Mutations in a nanobody designed against bacterial acylphosphatase

Target, a bacterial acylphosphatase: MAEPISMRVSVSGKVQGVFYRVTVQDWAQELGVKGWVRNEPDGSVTALLQHQHKPVLDEMLRRMWQGPPKAVVLTLHSEQLEAQLQYDEFSVLR

Starting nanobody (VHH): DVQLVESGGGSVQAGGSLRLSCAASGKIFSILIMGWFRQAPGKEREGVAAGISISGRTYYADSVKGRFTVSLDNAENTVYLQMNSLKPEDTALYYCAAGNAVSRLVLSRSYYDYWGQGTQVTVSS

Structure prediction before any mutation:
């Protein structure tokens, strides 16, 4: 049984106050991606994404790069993480 | 944690073609962009072409549009540069590069984290 791929994603730009986190949660639920998303004090958004299959994570990242209509995404950074806690849902964190 | 291995450089007459390739290995799942830069003697390293892995979009410097084609093989984590209609001005050391971030400045070297050793392309008139 394969361990899920875990990625930490950081997004900068006009990404807070534009429904970014709830939209990311909606996409994650649609795609079966687990983890979380939160706003950071510096104005960026950070997410942890878990899924068994890289192509699903790629589609998640493509959507996050696009962003919801009112967002302006300037940068997206990803980092593959070592073994992490396995998540059962995708949460918006404070 | 990511290694890039380039191949395909060499010498060719003006009007000729070359194909460069670059395979990535290591912690490749976080690579979001791969591209090609070049540096001629006495000049700064400049972006030539790049592809964003998650969207499939490609970008080119104006000086190579219509002559060069970049392509990504995500399954093999390899980027290619097909160089057609080569000119003496294309003579340079060509570098493969990869990054964990994507930005609007796709051909800016500051957004690439990993670099190959470079492969020489020489175009004689």
């Amino acid at each position: 049984m394969a361990e899920p791929i875990s990625m930490r994603v950081s997004v900068s730009g006009k990404v807070q106050g534009v429904f970014y986190r709830v939209t990311v949660q909606d996409w994650a639920q649609e795609l079966g991606v687990k983890g979380w998303v939160r706003n950071e004090p510096d104005g960026s958004v950070t997410a942890l994404l878990q899924h068994q299959h890289k192509p699903v994570l790629d589609e998640m990242l493509r959507r996050m790069w696009q962003g919801p209509p009112k967002a302006v995404v300037l940068t997206l950074h990803s980092e593959q993480l070592e073994a992490q806690l396995q998540y059962d849902e995708f949460s918006v964190l404070r | 944690d990511v290694q890039l291995v380039e191949s395909g450089g060499g010498s060719v007459q003006a009007g000729g073609s070359l194909r460069l390739s670059c395979a990535a290995s290591g912690k490749i799942f976080s690579i979001l962009i791969m591209g090609w830069f070049r540096q001629a003697p006495g000049k700064e390293r400049e972006g030539v072409a790049a592809g964003i892995s998650i969207s499939g979009r490609t970008y080119y410097a104006d000086s190579v549009k219509g002559r060069f084609t970049v392509s990504l093989d995500n399954a093999e984590n390899t980027v290619y540069l097909q160089m057609n209609s080569l000119k003496p001005e294309d003579t340079a050391l060509y570098y493969c590069a990869a990054g964990n971030a994507v930005s609007r400045l796709v051909l800016s070297r500051s957004y690439y984290d990993y670099w190959g050793q470079g492969t020489q392309v020489t175009v004689s008139s």

The site combines a target strand running from V73 to Q80 with a helical surface bearing K54, D58, L61, R62 and W65. Target I5 and M7, on another strand, and E82, in a loop, complete it. The starting binder places CDR1 near the Q80 end, CDR2 against the helical surface and CDR3 along the strand.

Numbering is sequential along each chain and follows no antibody scheme, and all mutations are in the binder. Every structure and binding outcome here is a computational estimate, and none has been measured. Each round modifies the best design so far, called the incumbent.

Round 1 combines I54→V in CDR2 with R104→K in CDR3. The isoleucine lies against target D58, L61, R62 and W65, and the arginine against target L74. The binder bearing both mutations is predicted to stick less well than the incumbent. Valine keeps only target L61 and R62, while lysine just grazes V73 and L74. Both side chains are shorter, and lost packing at either could be responsible.

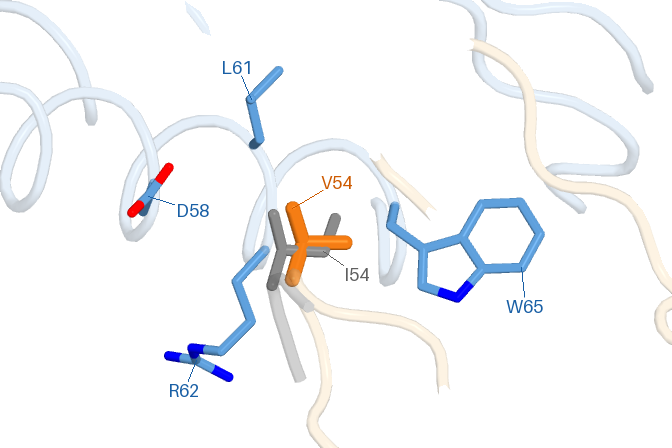
Binder I54→V beside target D58, L61, R62 and W65, with the old side chain gray, the new one orange and target residues blue. Dashes in these pictures mark polar contacts in a single prediction; the text goes by what most predictions agree on, which may be fewer bonds.

Round 2 pairs I54→T, at the same helical contact, with A101→D in CDR3, where alanine rests on target H77. A large impairment is predicted. The variant cannot be placed reliably on the target, so its contacts are unknown. Both mutations put polar groups where nonpolar ones had packed, which may make burial costly.

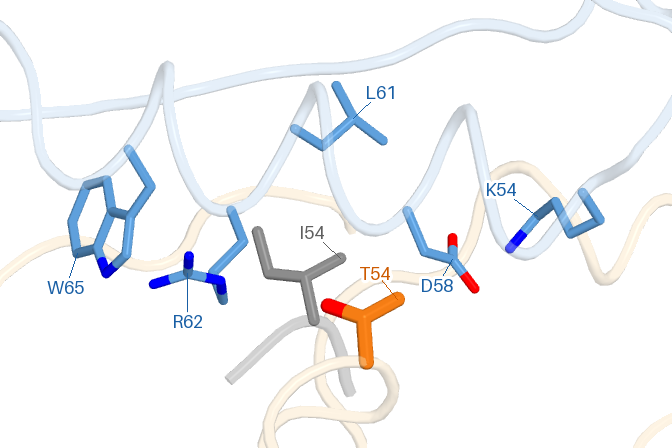
Binder I54→T, laid onto the earlier design's pose, with target K54, D58, L61, R62 and W65.

Round 3 makes S103→G in CDR3, where serine only brushes target W65, L74 and T75. With glycine installed, the binder is expected to be about equivalent, and the incumbent stays. Glycine makes the same marginal contacts, suggesting that the serine side chain contributes little.

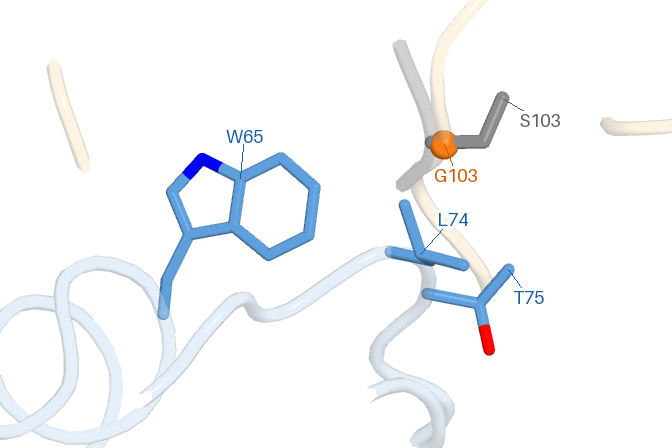
Binder S103→G with target W65, L74 and T75.

Round 4 makes F29→L in CDR1. The phenylalanine sits against target I5, K54 and Q80, and its backbone hydrogen-bonds to that lysine. The variant is predicted to stick better and becomes the incumbent. Leucine still meets target K54 and Q80. Binder K27 gains packing against target Q80 and a hydrogen bond to its backbone, while binder S30 loses a backbone hydrogen bond to target S78. A smaller hydrophobic side chain may let the loop settle more favorably.

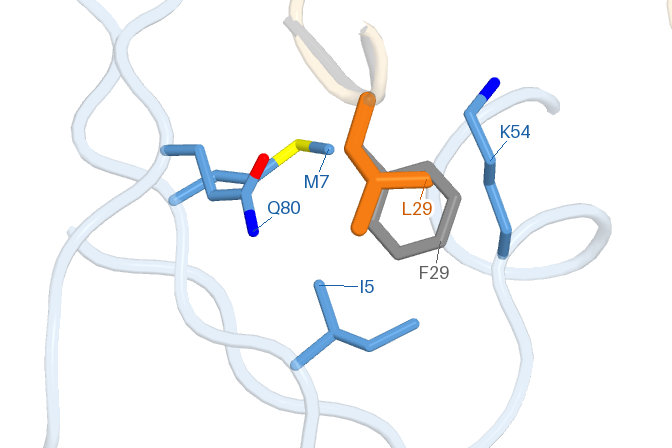
Binder F29→L with target I5, M7, K54 and Q80.

Round 5 combines S55→T in CDR2 with V102→I in CDR3. The serine scarcely reaches target R62, while the valine contacts target W65 and shares a backbone-to-backbone hydrogen bond with L76. An improvement is predicted, and both mutations are carried forward. Threonine lightly touches target R62 and W65, and isoleucine keeps the valine's contacts. The added carbons may fill space better, but the contacts offer no clear explanation and neither mutation can be credited alone.

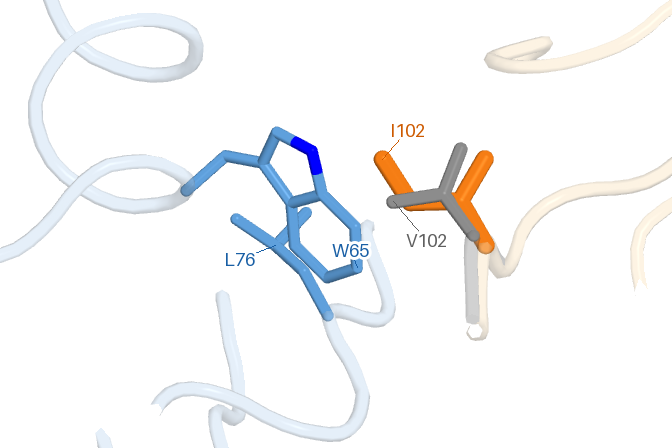
Binder V102→I with target W65 and L76.

Round 6 introduces L29→Q and I102→W. In the incumbent, the leucine contacts target I5, K54 and Q80, and the isoleucine lies on target W65. With both installed, the binder is expected to be far inferior. Glutamine retains target K54 and Q80 but not I5, and tryptophan keeps its predecessor's contacts while also reaching target R62. Despite some gains nearby, binder L32 loses its packing against target S78, as does binder A101 against target H77. The bulky indole may disturb the fit along the strand, though the polar glutamine could also contribute.

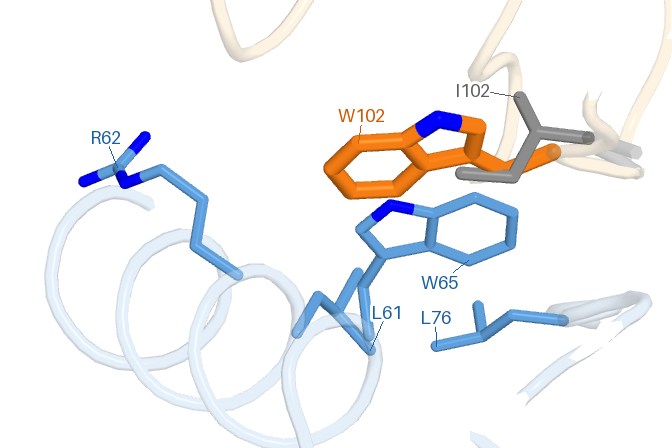
Binder I102→W with target L61, R62, W65 and L76.

Round 7 pairs S30→G in CDR1 with I102→T. The serine lies along target S78, E79 and Q80, and the isoleucine against W65. This binder is predicted to stick less well than the incumbent. Glycine makes only a backbone hydrogen bond to target S78, while threonine preserves the W65 contact and the backbone bond to L76. Lost serine packing, or a hydroxyl beside the aromatic ring, may outweigh the packing gained elsewhere on target H77 and W65.

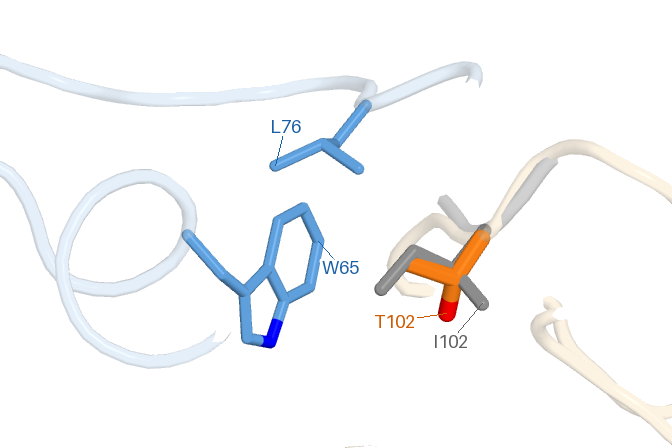
Binder I102→T with target W65 and L76.

Round 8 makes S30→E alone, at the same contact with target S78, E79 and Q80. The computed outcome is an impairment. Glutamate touches target E79 and forms hydrogen bonds with S78 and Q80, and binder N100 gains bonds to target H77 and S78. However, the salt bridge between binder K27 and target E82 disappears. A negative charge is plausibly unwelcome near the target's acidic E79 and E82, even when it brings extra hydrogen bonds.

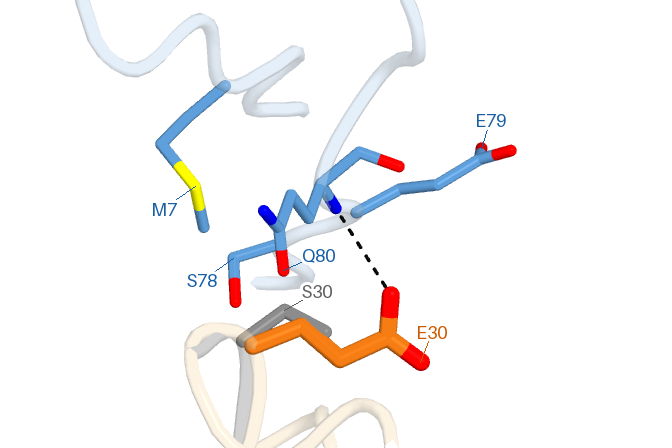
Binder S30→E with target M7, S78, E79 and Q80.

Round 9 combines K27→N in CDR1 with R104→M. The lysine forms the salt bridge with target E82, while the arginine contacts target L74 and hydrogen-bonds to the V73 backbone. The resulting binder is expected to be about equivalent and is not adopted. Asparagine has no stable contact, and methionine only skims target W65 and L74. The lost polar interactions may be worth little in competition with water, or may be offset as binder S30 regains its backbone bond to target S78.

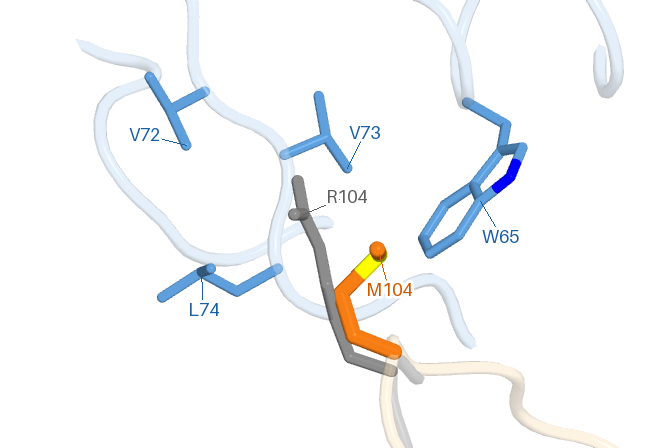
Binder R104→M with target W65, V72, V73 and L74.

Round 10 makes A101→T, replacing the methyl group that rests on target H77. The binder bearing threonine is predicted to stick better and becomes the incumbent. Threonine hydrogen-bonds to target H77, and binder Y111 comes to lie against target T75. A short hydroxyl side chain appears well placed to give the histidine a polar partner without crowding the strand.

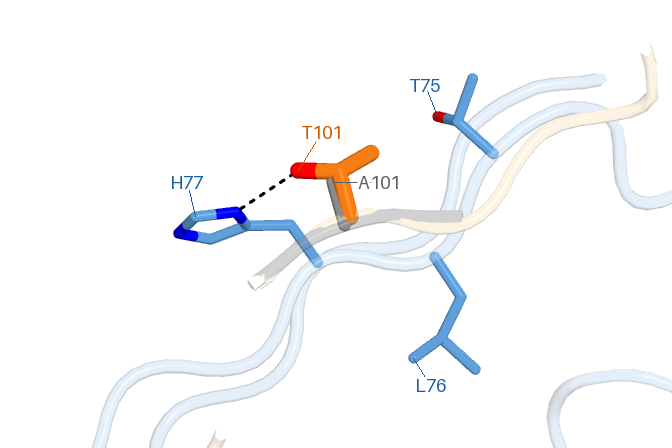
Binder A101→T with target T75, L76 and H77.

Round 11 makes the reversions T101→A and I102→V. The threonine bonds to target H77, and the isoleucine now packs against both target W65 and L76. An impairment is predicted. Valine keeps the same partners, but alanine cannot form the hydrogen bond, and binder Y111 loses target T75. Undoing round 10 could explain the result, so the valine's share remains unresolved.

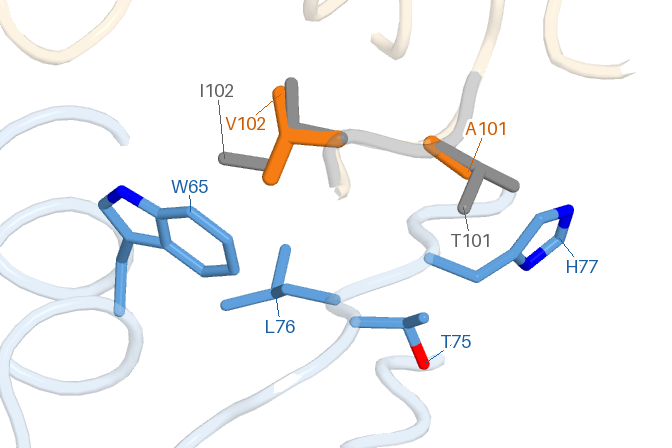
Binder T101→A and I102→V with target W65, T75, L76 and H77.

Round 12 makes I54→G. The isoleucine covers target D58, L61 and R62, and its backbone hydrogen-bonds to R62. With glycine installed, the binder is expected to be inferior. Only a faint contact with target D58 remains at this position, and gains by other residues on target R62 and H77 do not compensate. Together with rounds 1 and 2, this suggests that the helical surface favors a substantial nonpolar side chain.

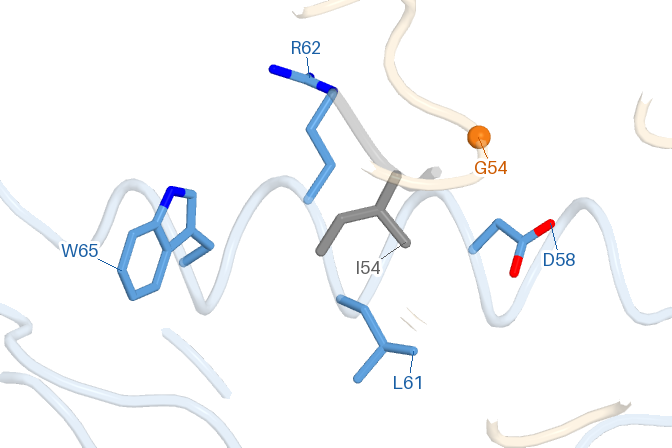
Binder I54→G with target D58, L61, R62 and W65.

Round 13 combines T101→L with I102→W, changing the residues that bond to target H77 and pack against target W65 and L76. The variant is predicted to stick far less well than the incumbent. Leucine touches target T75 and H77 without a hydrogen bond, and binder Y111 loses target T75. Tryptophan keeps target W65 and the backbone bond to L76 but no longer packs against L76. Its presence here and in round 6 suggests excess bulk, although neither round isolates it.

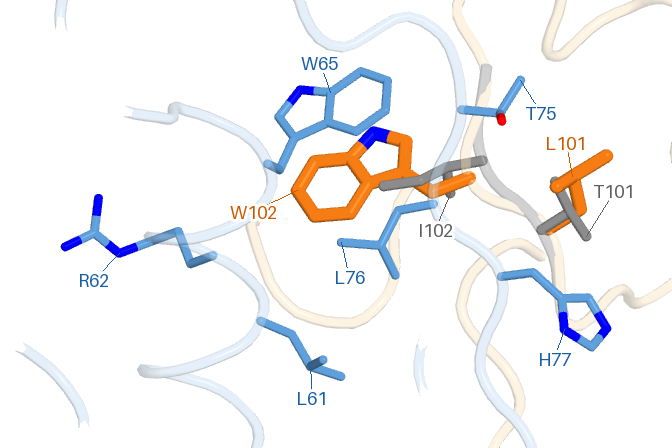
Binder T101→L and I102→W with target L61, R62, W65, T75, L76 and H77.

Round 14 makes Y111→T in CDR3, where tyrosine leans on target T75. The prediction is a probable wash, and the incumbent stays. The new threonine finds no lasting partner and binder R104 loses its bond to target V73, while binder T101 packs more closely against target H77. The tyrosine contact therefore seems dispensable, which points to the H77 hydrogen bond as the likelier source of the gain in round 10.

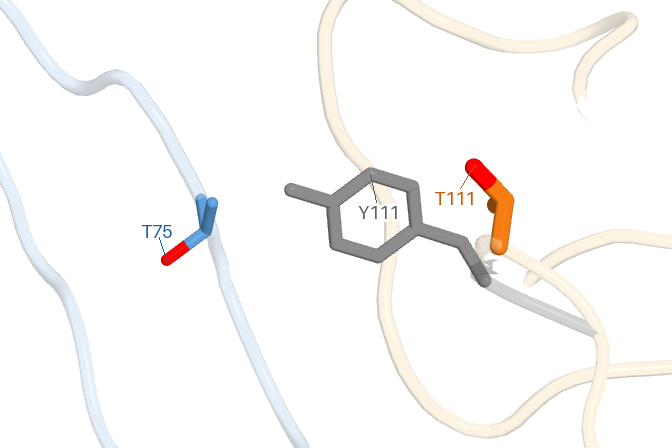
Binder Y111→T with target T75.

Round 15 makes N100→T in CDR3, where asparagine pairs backbone to backbone with target S78. With threonine installed, the binder is expected to be about equivalent, so asparagine is retained. The pairing persists, hydrogen bonds to target H77 appear, and CDR1 contacts with target Q80 rearrange. This position probably acts mainly through its backbone, which either residue supplies.

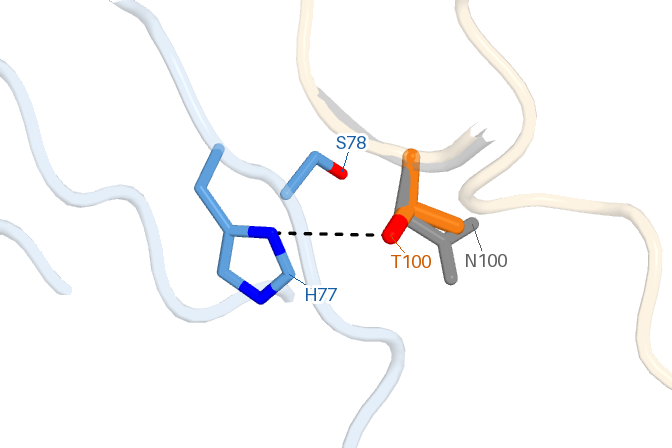
Binder N100→T with target H77 and S78.

Round 16 makes T101→R, replacing the hydrogen-bond partner of target H77. The binder bearing arginine is predicted to stick less well than the incumbent. Arginine lies against the histidine without bonding to it, and binder Y111 loses target T75. The long side chain probably carries its polar groups too far out to substitute for the threonine hydroxyl.

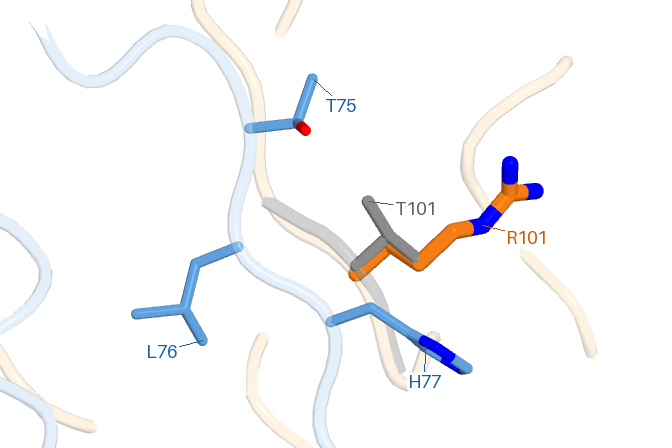
Binder T101→R with target T75, L76 and H77.

The best design overall is the incumbent from round 10, carrying F29→L, S55→T, A101→T and V102→I. It is predicted to bind far better than the starting nanobody, and its interface is modelled with confidence.

Final sequence: DVQLVESGGGSVQAGGSLRLSCAASGKILSILIMGWFRQAPGKEREGVAAGISITGRTYYADSVKGRFTVSLDNAENTVYLQMNSLKPEDTALYYCAAGNTISRLVLSRSYYDYWGQGTQVTVSS

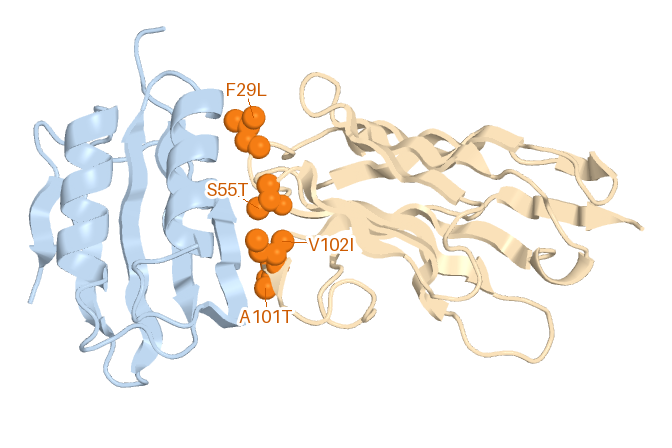
The whole final complex, with the target pale blue, the binder pale orange and side chains that differ from the start as orange spheres.

The predictions favor a binder whose CDR3 pairs with the target strand, joining the backbones of binder positions 100 and 102 to those of target S78 and L76. Between them, position 101 does best with threonine, a short hydrogen-bonding partner for target H77. Medium-sized aliphatic side chains supply much of the packing: binder L29 against target I5, K54 and Q80, binder I54 against target D58, L61 and R62, and binder I102, adopted together with T55, against target W65 and L76. Binder S30 and the untested L32 also line the strand. Binder positions 27, 100, 103, 104 and 111 each tolerate a substitution, without evident gain.

The predictions disfavor glycine at binder position 54, glutamate at 30 and arginine at 101. On the less direct evidence of paired mutations, they also argue against tryptophan or threonine at 102, aspartate or leucine at 101, valine or threonine at 54, glutamine at 29 and glycine at 30.